# Reshaping a minibinder against a SnoaL-like protein

The target is a SnoaL-like domain-containing protein, and the sequence shown may be just one domain of it.

Target sequence: MSGAAKTAEYAEDRAAIEDLMARYLFAMDWGDYDAYLDMFTEDGELEFARGTAKGREAIGESVRAFKQAIGNFYKDADGNPAVLRHIIAQTVIRVEGNRAFAVAFWWEMANDGPGGKPKAGTFGTYEDELVKQDGRWLFAKRRILNEFLEGRATGEVNPVRLLDERAERAGA

Starting binder, a 65-residue minibinder: LKGIDPKKLNDKELAAVLIAMIRNGEGSNKNPDFKAVLDEASERGVAVTAHMTEEEKLSLRAKLQ

The two are predicted to dock like this:
């Protein structure tokens, strides 16, 4: 495969994975659980503050419980469940054939501040493993780290170094 | 706050226990007593954050993400 062909293949895969990552957060924030679960492999894993969910059924239970907790605990100025929006940035993606590995920053904003004003929430990193199945990229695993949660903060080693190491092993 | 059955607490008591566990360093997702209190408060829709500082609200939010 020529260098130009490799570059074009990466660019196409990167664009699809970035789109998937954005769609994930829209599905999460709007509670579109059908779309959300369709973005994982059948045996996919979601690792977050409250544990690791394995498989779409367990992931669905976890995401519904999260949305319920947020909406019940955090209210806007009128007493309605707060509007929560997640933002993703600084996305580093390595693609090795039908496997990919990513790290990104995430943070959240909500309208649960005084007087209904926007309020920054928590932030952290995603550490992702993805697979391409039948021409579609899917999450095999998403690991959510949170800088505000003891024992779940991003580690001291630069996560891009860890990402590169995983991608090199997969390409070997 | 060992051995408390959250299902036997009213909403005010449940909120107070949850907040106390957070303030006392017992608010870990690895603590089964905290997990049970958090689950019950969430399911019941208890107004926990109305009694919290902004820093405490942030701490609680991290435990859910």
């Amino acid at each position: 495969m020529s260098g130009a062909a490799k570059t074009a293949e990466y660019a196409e895969d990167r664009a699809a994975i970035e789109d998937l990552m954005a769609r994930y957060l829209f599905a999460m924030d709007w509670g579109d659980y059908d779309a959300y679960l369709d973005m994982f492999t059948e045996d996919g894993e979601l690792e977050f503050a409250r544990g690791t969910a394995k498989g779409r059924e367990a992931i669905g239970e976890s995401v519904r419980a999260f949305k319920q907790a947020i909406g019940n605990f955090y209210k806007d100025a009128d007493g309605n469940p707060a509007v929560l929006r997640h933002i993703i940035a600084q996305t580093v993606i390595r693609v090795e054939g039908n496997r990919a590995f990513a790290v990104a920053f995430w943070w959240e904003m909500a309208n649960d501040g005084p007087g209904g004003k926007p309020k920054a929430g928590t932030f952290g990193t995603y550490e992702d493993e993805l697979v391409k199945q039948d021409g579609r990229w899917l999450f095999a695993k998403r690991r959510i780290l949170n800088e505000f949660l003891e024992g779940r903060a991003t580690g001291e080693v630069n996560p891009v170094r860890l990402l590169d190491e995983r991608a090199e092993r997969a390409g070997a | 706050l060992k051995g408390i059955d959250p299902k036997k607490l009213n909403d005010k008591e449940l909120a107070a226990v949850l907040i106390a566990m957070i303030r006392n360093g017992e608010g870990s997702n690895k603590n089964p007593d905290f997990k049970a209190v958090l689950d019950e408060a969430s399911e019941r829709g208890v107004a926990v954050t109305a009694h919290m500082t902004e820093e405490e609200k942030l701490s609680l939010r991290a435990k859910l993400q």

The site combines a target helix carrying Phe66, Ala69 and Phe73, strands carrying Glu108, Lys119 and Thr122, and loops carrying Arg50, Tyr74, Phe148 and Leu149. The binder meets it mainly with helices 2 to 4.

All structures and changes in binding described here are predictions, not measurements. Each variant is made from and compared with the reference, the best design so far, which is initially the starting binder.

## Helix 4 and the contacts around target Phe73

The variant combining D39E, L58M and L60P is strongly disfavored by the calculation. In the reference, binder Asp39 pairs with target Arg50, Leu58 rests on target Gly121, Thr122 and Phe148, and Leu60 meets target Phe73. The variant cannot be placed reliably. Proline may disrupt helix 4, but no swap is isolated.

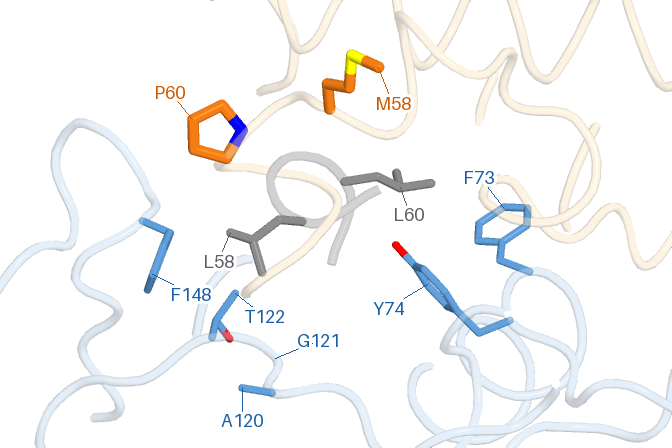
L58M and L60P overlaid on the reference pose near target Phe73, Thr122 and Phe148, with old side chains gray, new ones orange and target residues blue. Throughout, dashed lines are the polar contacts of just the one model drawn; some don't hold up in repeat predictions, and the text doesn't count them.

V46W, E54K and L60I together are also heavily disfavored, with no dependable pose. Binder Val46 only grazed target Asn72 and Phe73, and tryptophan needs far more room. Lysine at 54 replaces the salt-bridge partner of target Lys119 with a like charge, while isoleucine reshapes a side chain that met Phe73. Any of these could contribute.

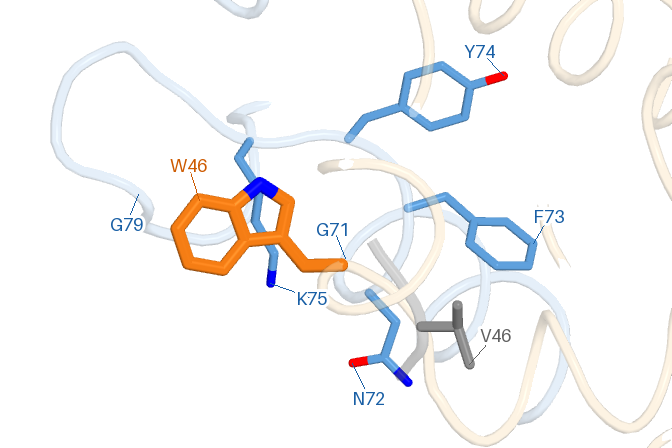
V46W overlaid on the reference pose beside target Asn72, Phe73 and Lys75.

E54V alone is strongly disfavored. Binder Glu54 formed a salt bridge with target Lys119, whereas valine makes no lasting contact, and binder Leu58 also loses target Thr122. The charge pair probably helps hold this end of helix 4 in place.

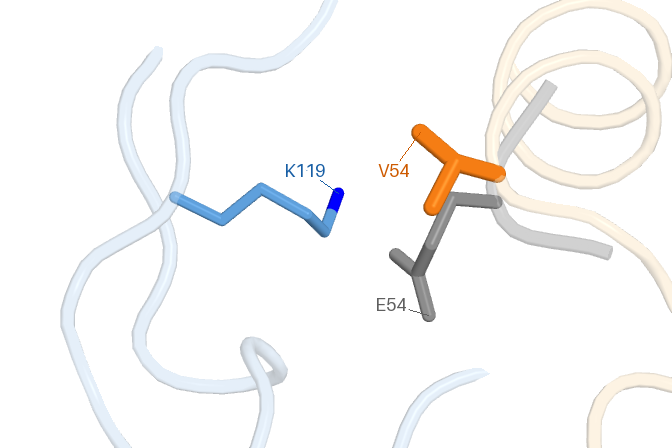
E54V beside target Lys119.

With N29L, T49S and K63Y, the calculation disfavors the variant by a wide margin. Binder Leu29 trades a hydrogen bond to the backbone of target Ala49 for nonpolar contact, and Tyr63 reaches target Leu149. Binder Ser49 keeps its bond to the target's Phe73 backbone but, lacking threonine's methyl, stops resting against Phe73 and Tyr74. Helix 2 sheds contacts too, and these losses apparently outweigh a new salt bridge from binder Lys57 to target Asp112.

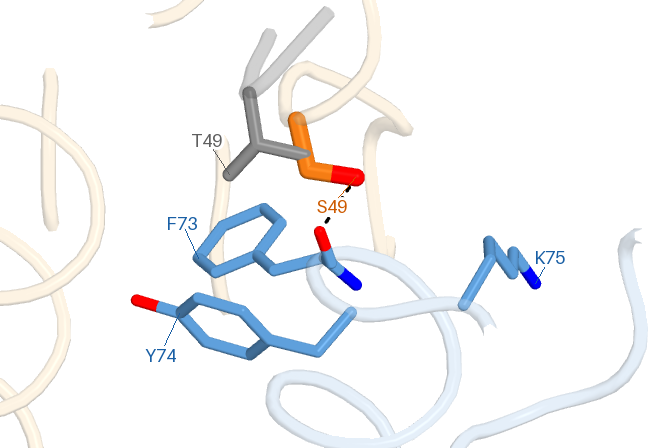
T49S beside target Phe73, Tyr74 and Lys75.

The single swap A41I is sharply disfavored. Binder Ala41 lies against target Phe73, and with isoleucine there the complex has no trustworthy pose. A bulky, branched side chain probably does not fit.

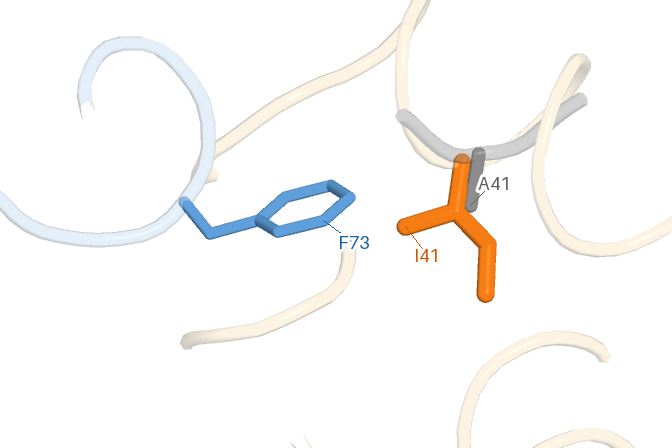
A41I beside target Phe73.

## The faces toward target Phe148, Leu149 and Arg50

A variant carrying A41G, E43W and A62V is disfavored. Binder Gly41 nearly loses target Phe73, and Trp43 stays as peripheral as the glutamate was. Binder Val62 exchanges target Phe148 for Thr122, Asn146 and Leu149, while Gln65 loses its hydrogen bond to target His86. The cost cannot be assigned to one swap.

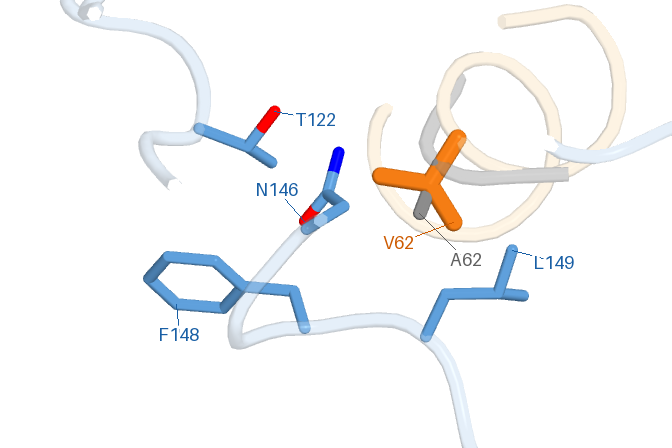
A62V among target Thr122, Asn146, Phe148 and Leu149.

The calculation disfavors A62Q on its own. Glutamine keeps alanine's contact with target Phe148 and adds Thr122, Asn146 and Leu149, but binder Leu58 loses Phe148. More contact at one position can come at a neighbor's expense.

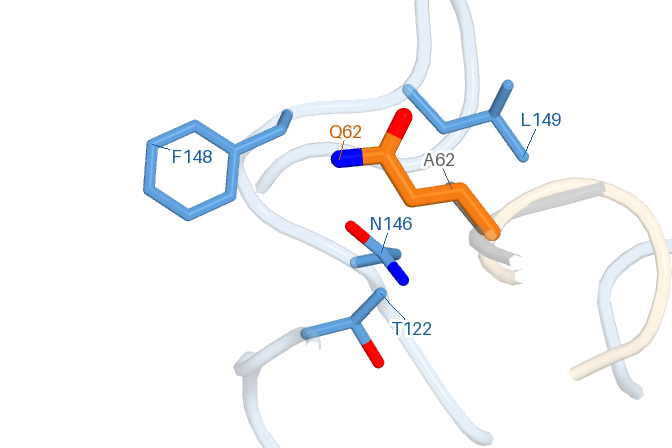
A62Q among target Thr122, Asn146, Phe148 and Leu149.

A62I is disfavored as well. Isoleucine reaches the same target residues as glutamine, and binder Leu58 again parts from Phe148. Binder Gln65 also gives up target His86, though it gains other hydrogen bonds. Since polar and nonpolar replacements fare alike, size is the likelier problem.

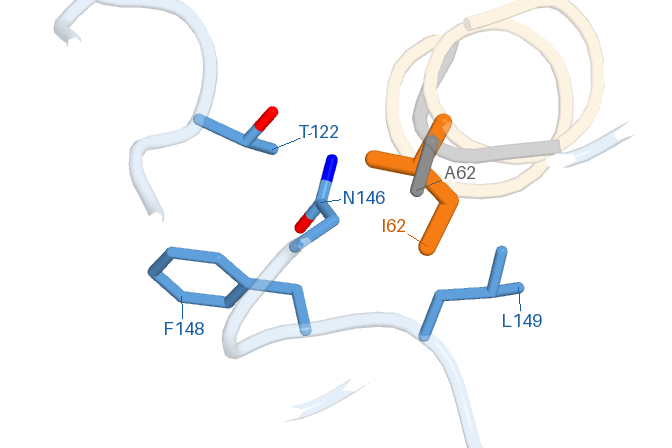
A62I among target Thr122, Asn146, Phe148 and Leu149.

Combining N29D, E54R and K57N is strongly disfavored and leaves the pose uncertain. Binder Asn29 and Lys57 had hydrogen-bonded to target Ala49 and Tyr74, respectively. Arginine at 54 cannot pair with target Lys119, which fits the earlier swaps there, although the other two may add to the loss.

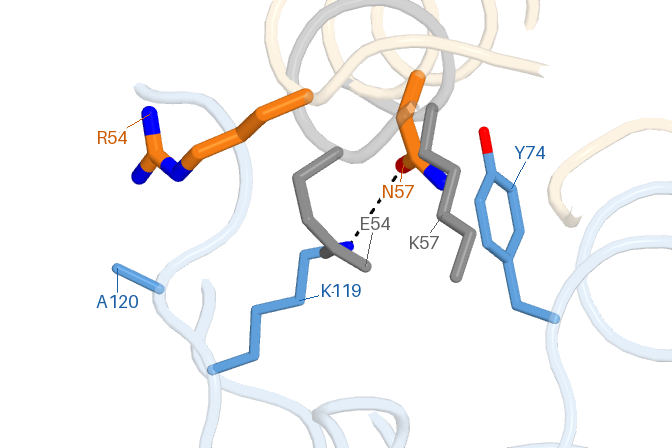
K57N and E54R near target Tyr74, Lys119 and Ala120.

K63L is favored by the calculation and becomes the reference. Binder Lys63 only brushed target Ala49, Arg50 and Leu149, whereas leucine settles against Leu149. Binder Asn29 gains a hydrogen bond to target Arg50, and Lys57 leans on target Tyr74. A nonpolar side chain plausibly suits Leu149 better, and it removes a positive charge near Arg50.

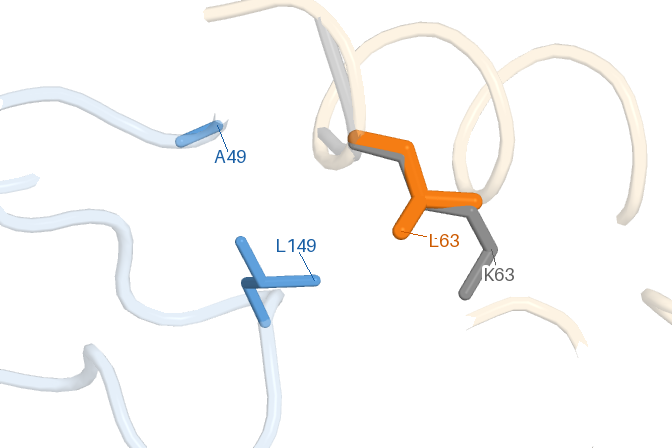
K63L beside target Ala49 and Leu149.

On this new reference, A62T is disfavored. Even threonine spreads onto target Thr122, Asn146 and Leu149, while binder Leu58 loses Phe148 and Arg61 comes close to the like charge of target Lys119. Extra bulk again seems to shift helix 4.

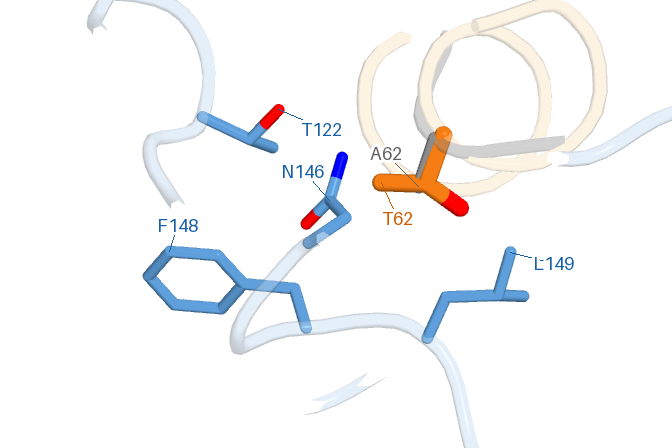
A62T among target Thr122, Asn146, Phe148 and Leu149.

Taken alone, N29D is strongly disfavored. Binder Asn29 hydrogen-bonded to target Arg50 and the backbone of Ala49, but aspartate keeps only a faint touch on Ala49. It lacks the amide that can donate to a backbone carbonyl, and in this design it forms no compensating salt bridge.

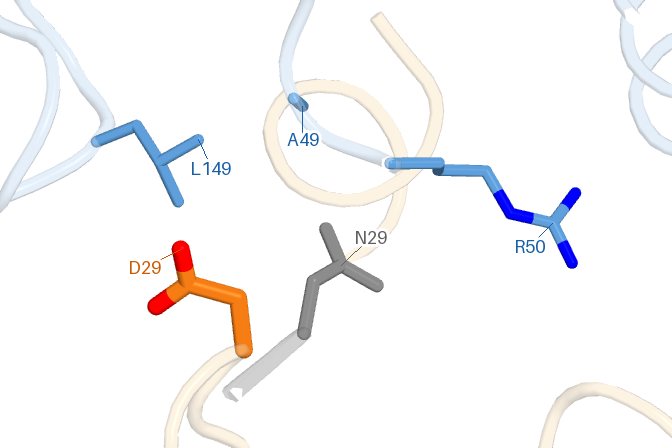
N29D near target Ala49, Arg50 and Leu149.

## The rim at target Asn72 and the end of helix 4

The calculation favors A20E, D39A and V46A together, and all are carried forward. Binder position 20 stays clear of the target, and Ala39 gives up the salt bridge to target Arg50. Binder Ala46, perhaps because it is smaller, makes a backbone-to-backbone hydrogen bond with target Asn72 and touches Lys75. Binder Asn29 moves its bonding from target Ala49 to the Arg50 backbone. No single swap can be credited.

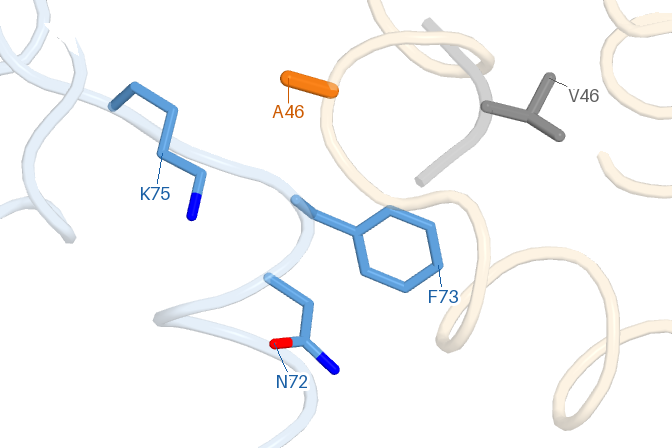
V46A beside target Asn72, Phe73 and Lys75, with the old binder overlaid on the new pose.

The set A62M, L63V and L64I is disfavored. Binder Met62 spreads out like the other large residues tried there, Val63 keeps leucine's contacts, and Ile64 loses target Phe66. Crowding at 62 and poorer packing at 64 are both plausible causes.

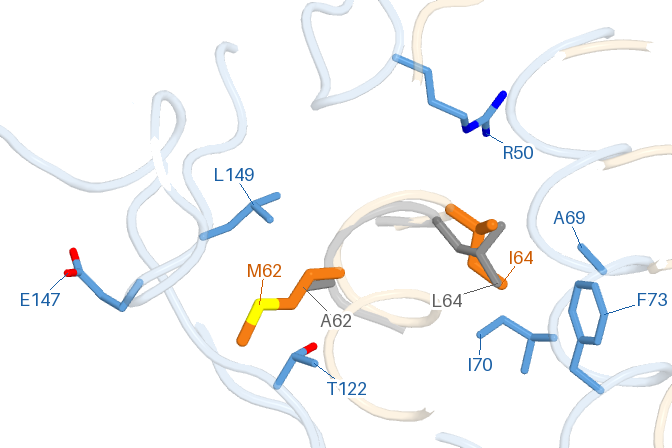
L64I and A62M near target Arg50, Ile70, Phe73, Thr122 and Leu149.

F34V, G45S and L63V make a strongly disfavored variant. Binder Val34 no longer reaches target Arg50 as phenylalanine did, while Val63 again preserves its contacts. Binder Ser45 presses on target Asn72, and neighboring Ala46 loses both Asn72 and Lys75. The loop may need glycine's flexibility, but that swap is not isolated.

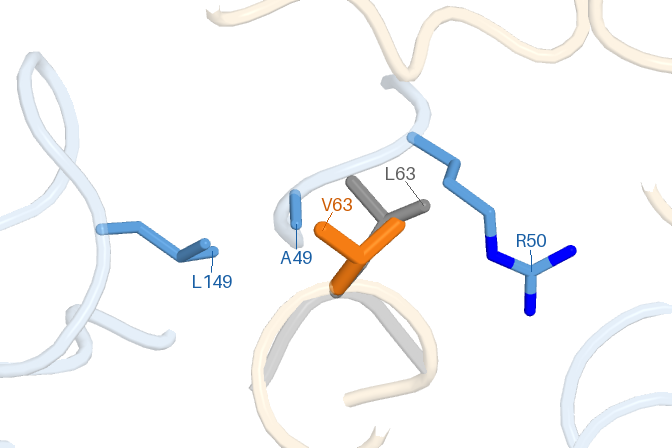
L63V near target Ala49, Arg50 and Leu149.

S42V is favored, and the reference takes it on. Binder Val42 gives up serine's side-chain hydrogen bond to target Asn72 but keeps the backbone one, and it nestles against target Gln68, Ala69, Asn72 and Phe73. Covering this helical surface appears to be worth more than the polar bond.

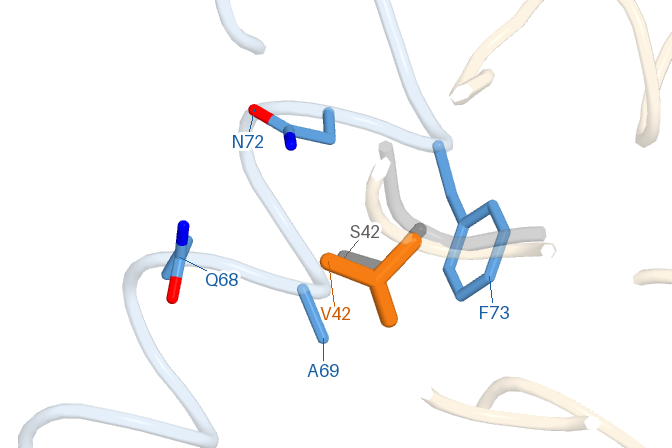
S42V against target Gln68, Ala69, Asn72 and Phe73.

Together, N29D, S59I and Q65M are favored and join the reference. Binder Ile59 stays peripheral. Met65 trades glutamine's hydrogen bonds to target His86 and Glu108 for a largely nonpolar pocket of target Leu46, Phe48, Ser62, Phe66 and Ile144. Binder Asp29 now forms a salt bridge with target Arg50, possibly because Asp39 no longer competes for it. The gain belongs to the set as a whole.

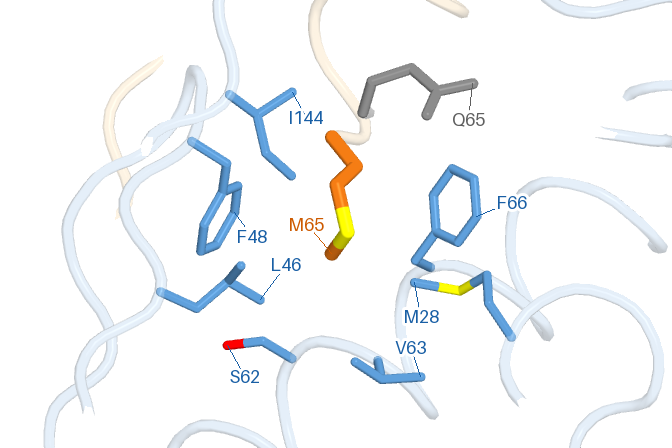
Q65M among target Leu46, Phe48, Ser62, Phe66 and Ile144.

A41S leaves the calculation essentially indifferent, so the reference keeps alanine. Serine still touches target Phe73, and binder Met65 merely loses target Ser62. A side chain close to alanine's size appears to be tolerated.

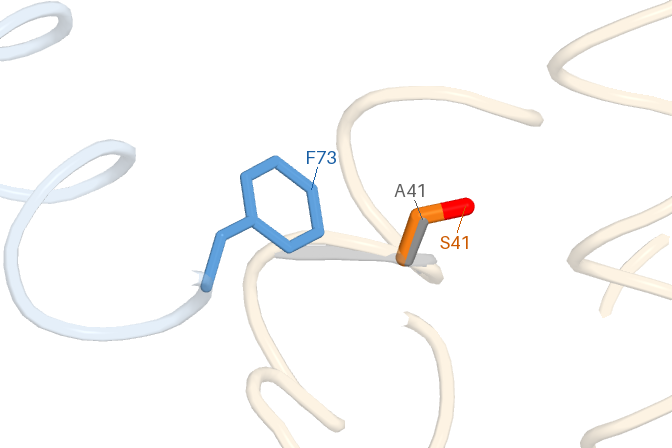
A41S beside target Phe73.

## The whole interface

The best design carries A20E, N29D, D39A, S42V, V46A, S59I, K63L and Q65M. The calculation strongly favors it over the start and models its interface with confidence.

Final sequence: LKGIDPKKLNDKELAAVLIEMIRNGEGSDKNPDFKAVLAEAVERGAAVTAHMTEEEKLILRALLM

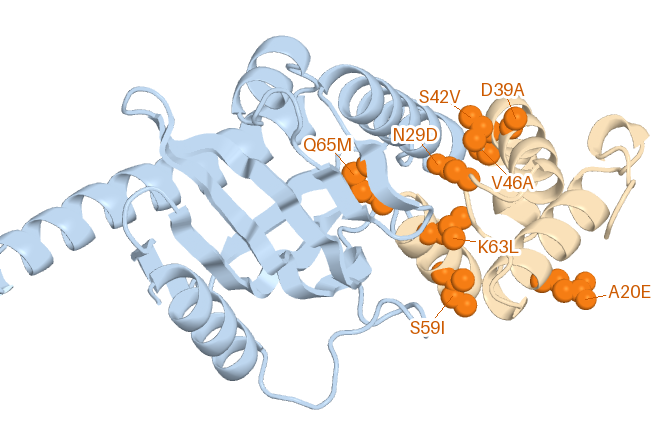
The final complex, with the target pale blue, the binder pale orange and side chains that differ from the start as orange spheres.

The predictions favor a binder that surrounds target Phe73 with Leu38, a small residue at 41, Val42, Thr49, Leu60 and Leu64. Along helix 4, they favor Glu54 opposite target Lys119, alanine at 62 with Leu58 on target Phe148, and leucine at 63 against target Leu149. Binder Arg61 stays paired with target Glu108.

Ala46 beside target Asn72 and Met65 in the nonpolar pocket also belong to the favored design, though each arrived with other swaps. Asp29 opposite target Arg50 depends on context, and is strongly disfavored as a lone swap while Asp39 is present.

The predictions argue against bulk at binder position 41, enlarging Ala62, and losing the negative charge at 54. Added contacts are a poor guide when they displace those a neighbor already makes.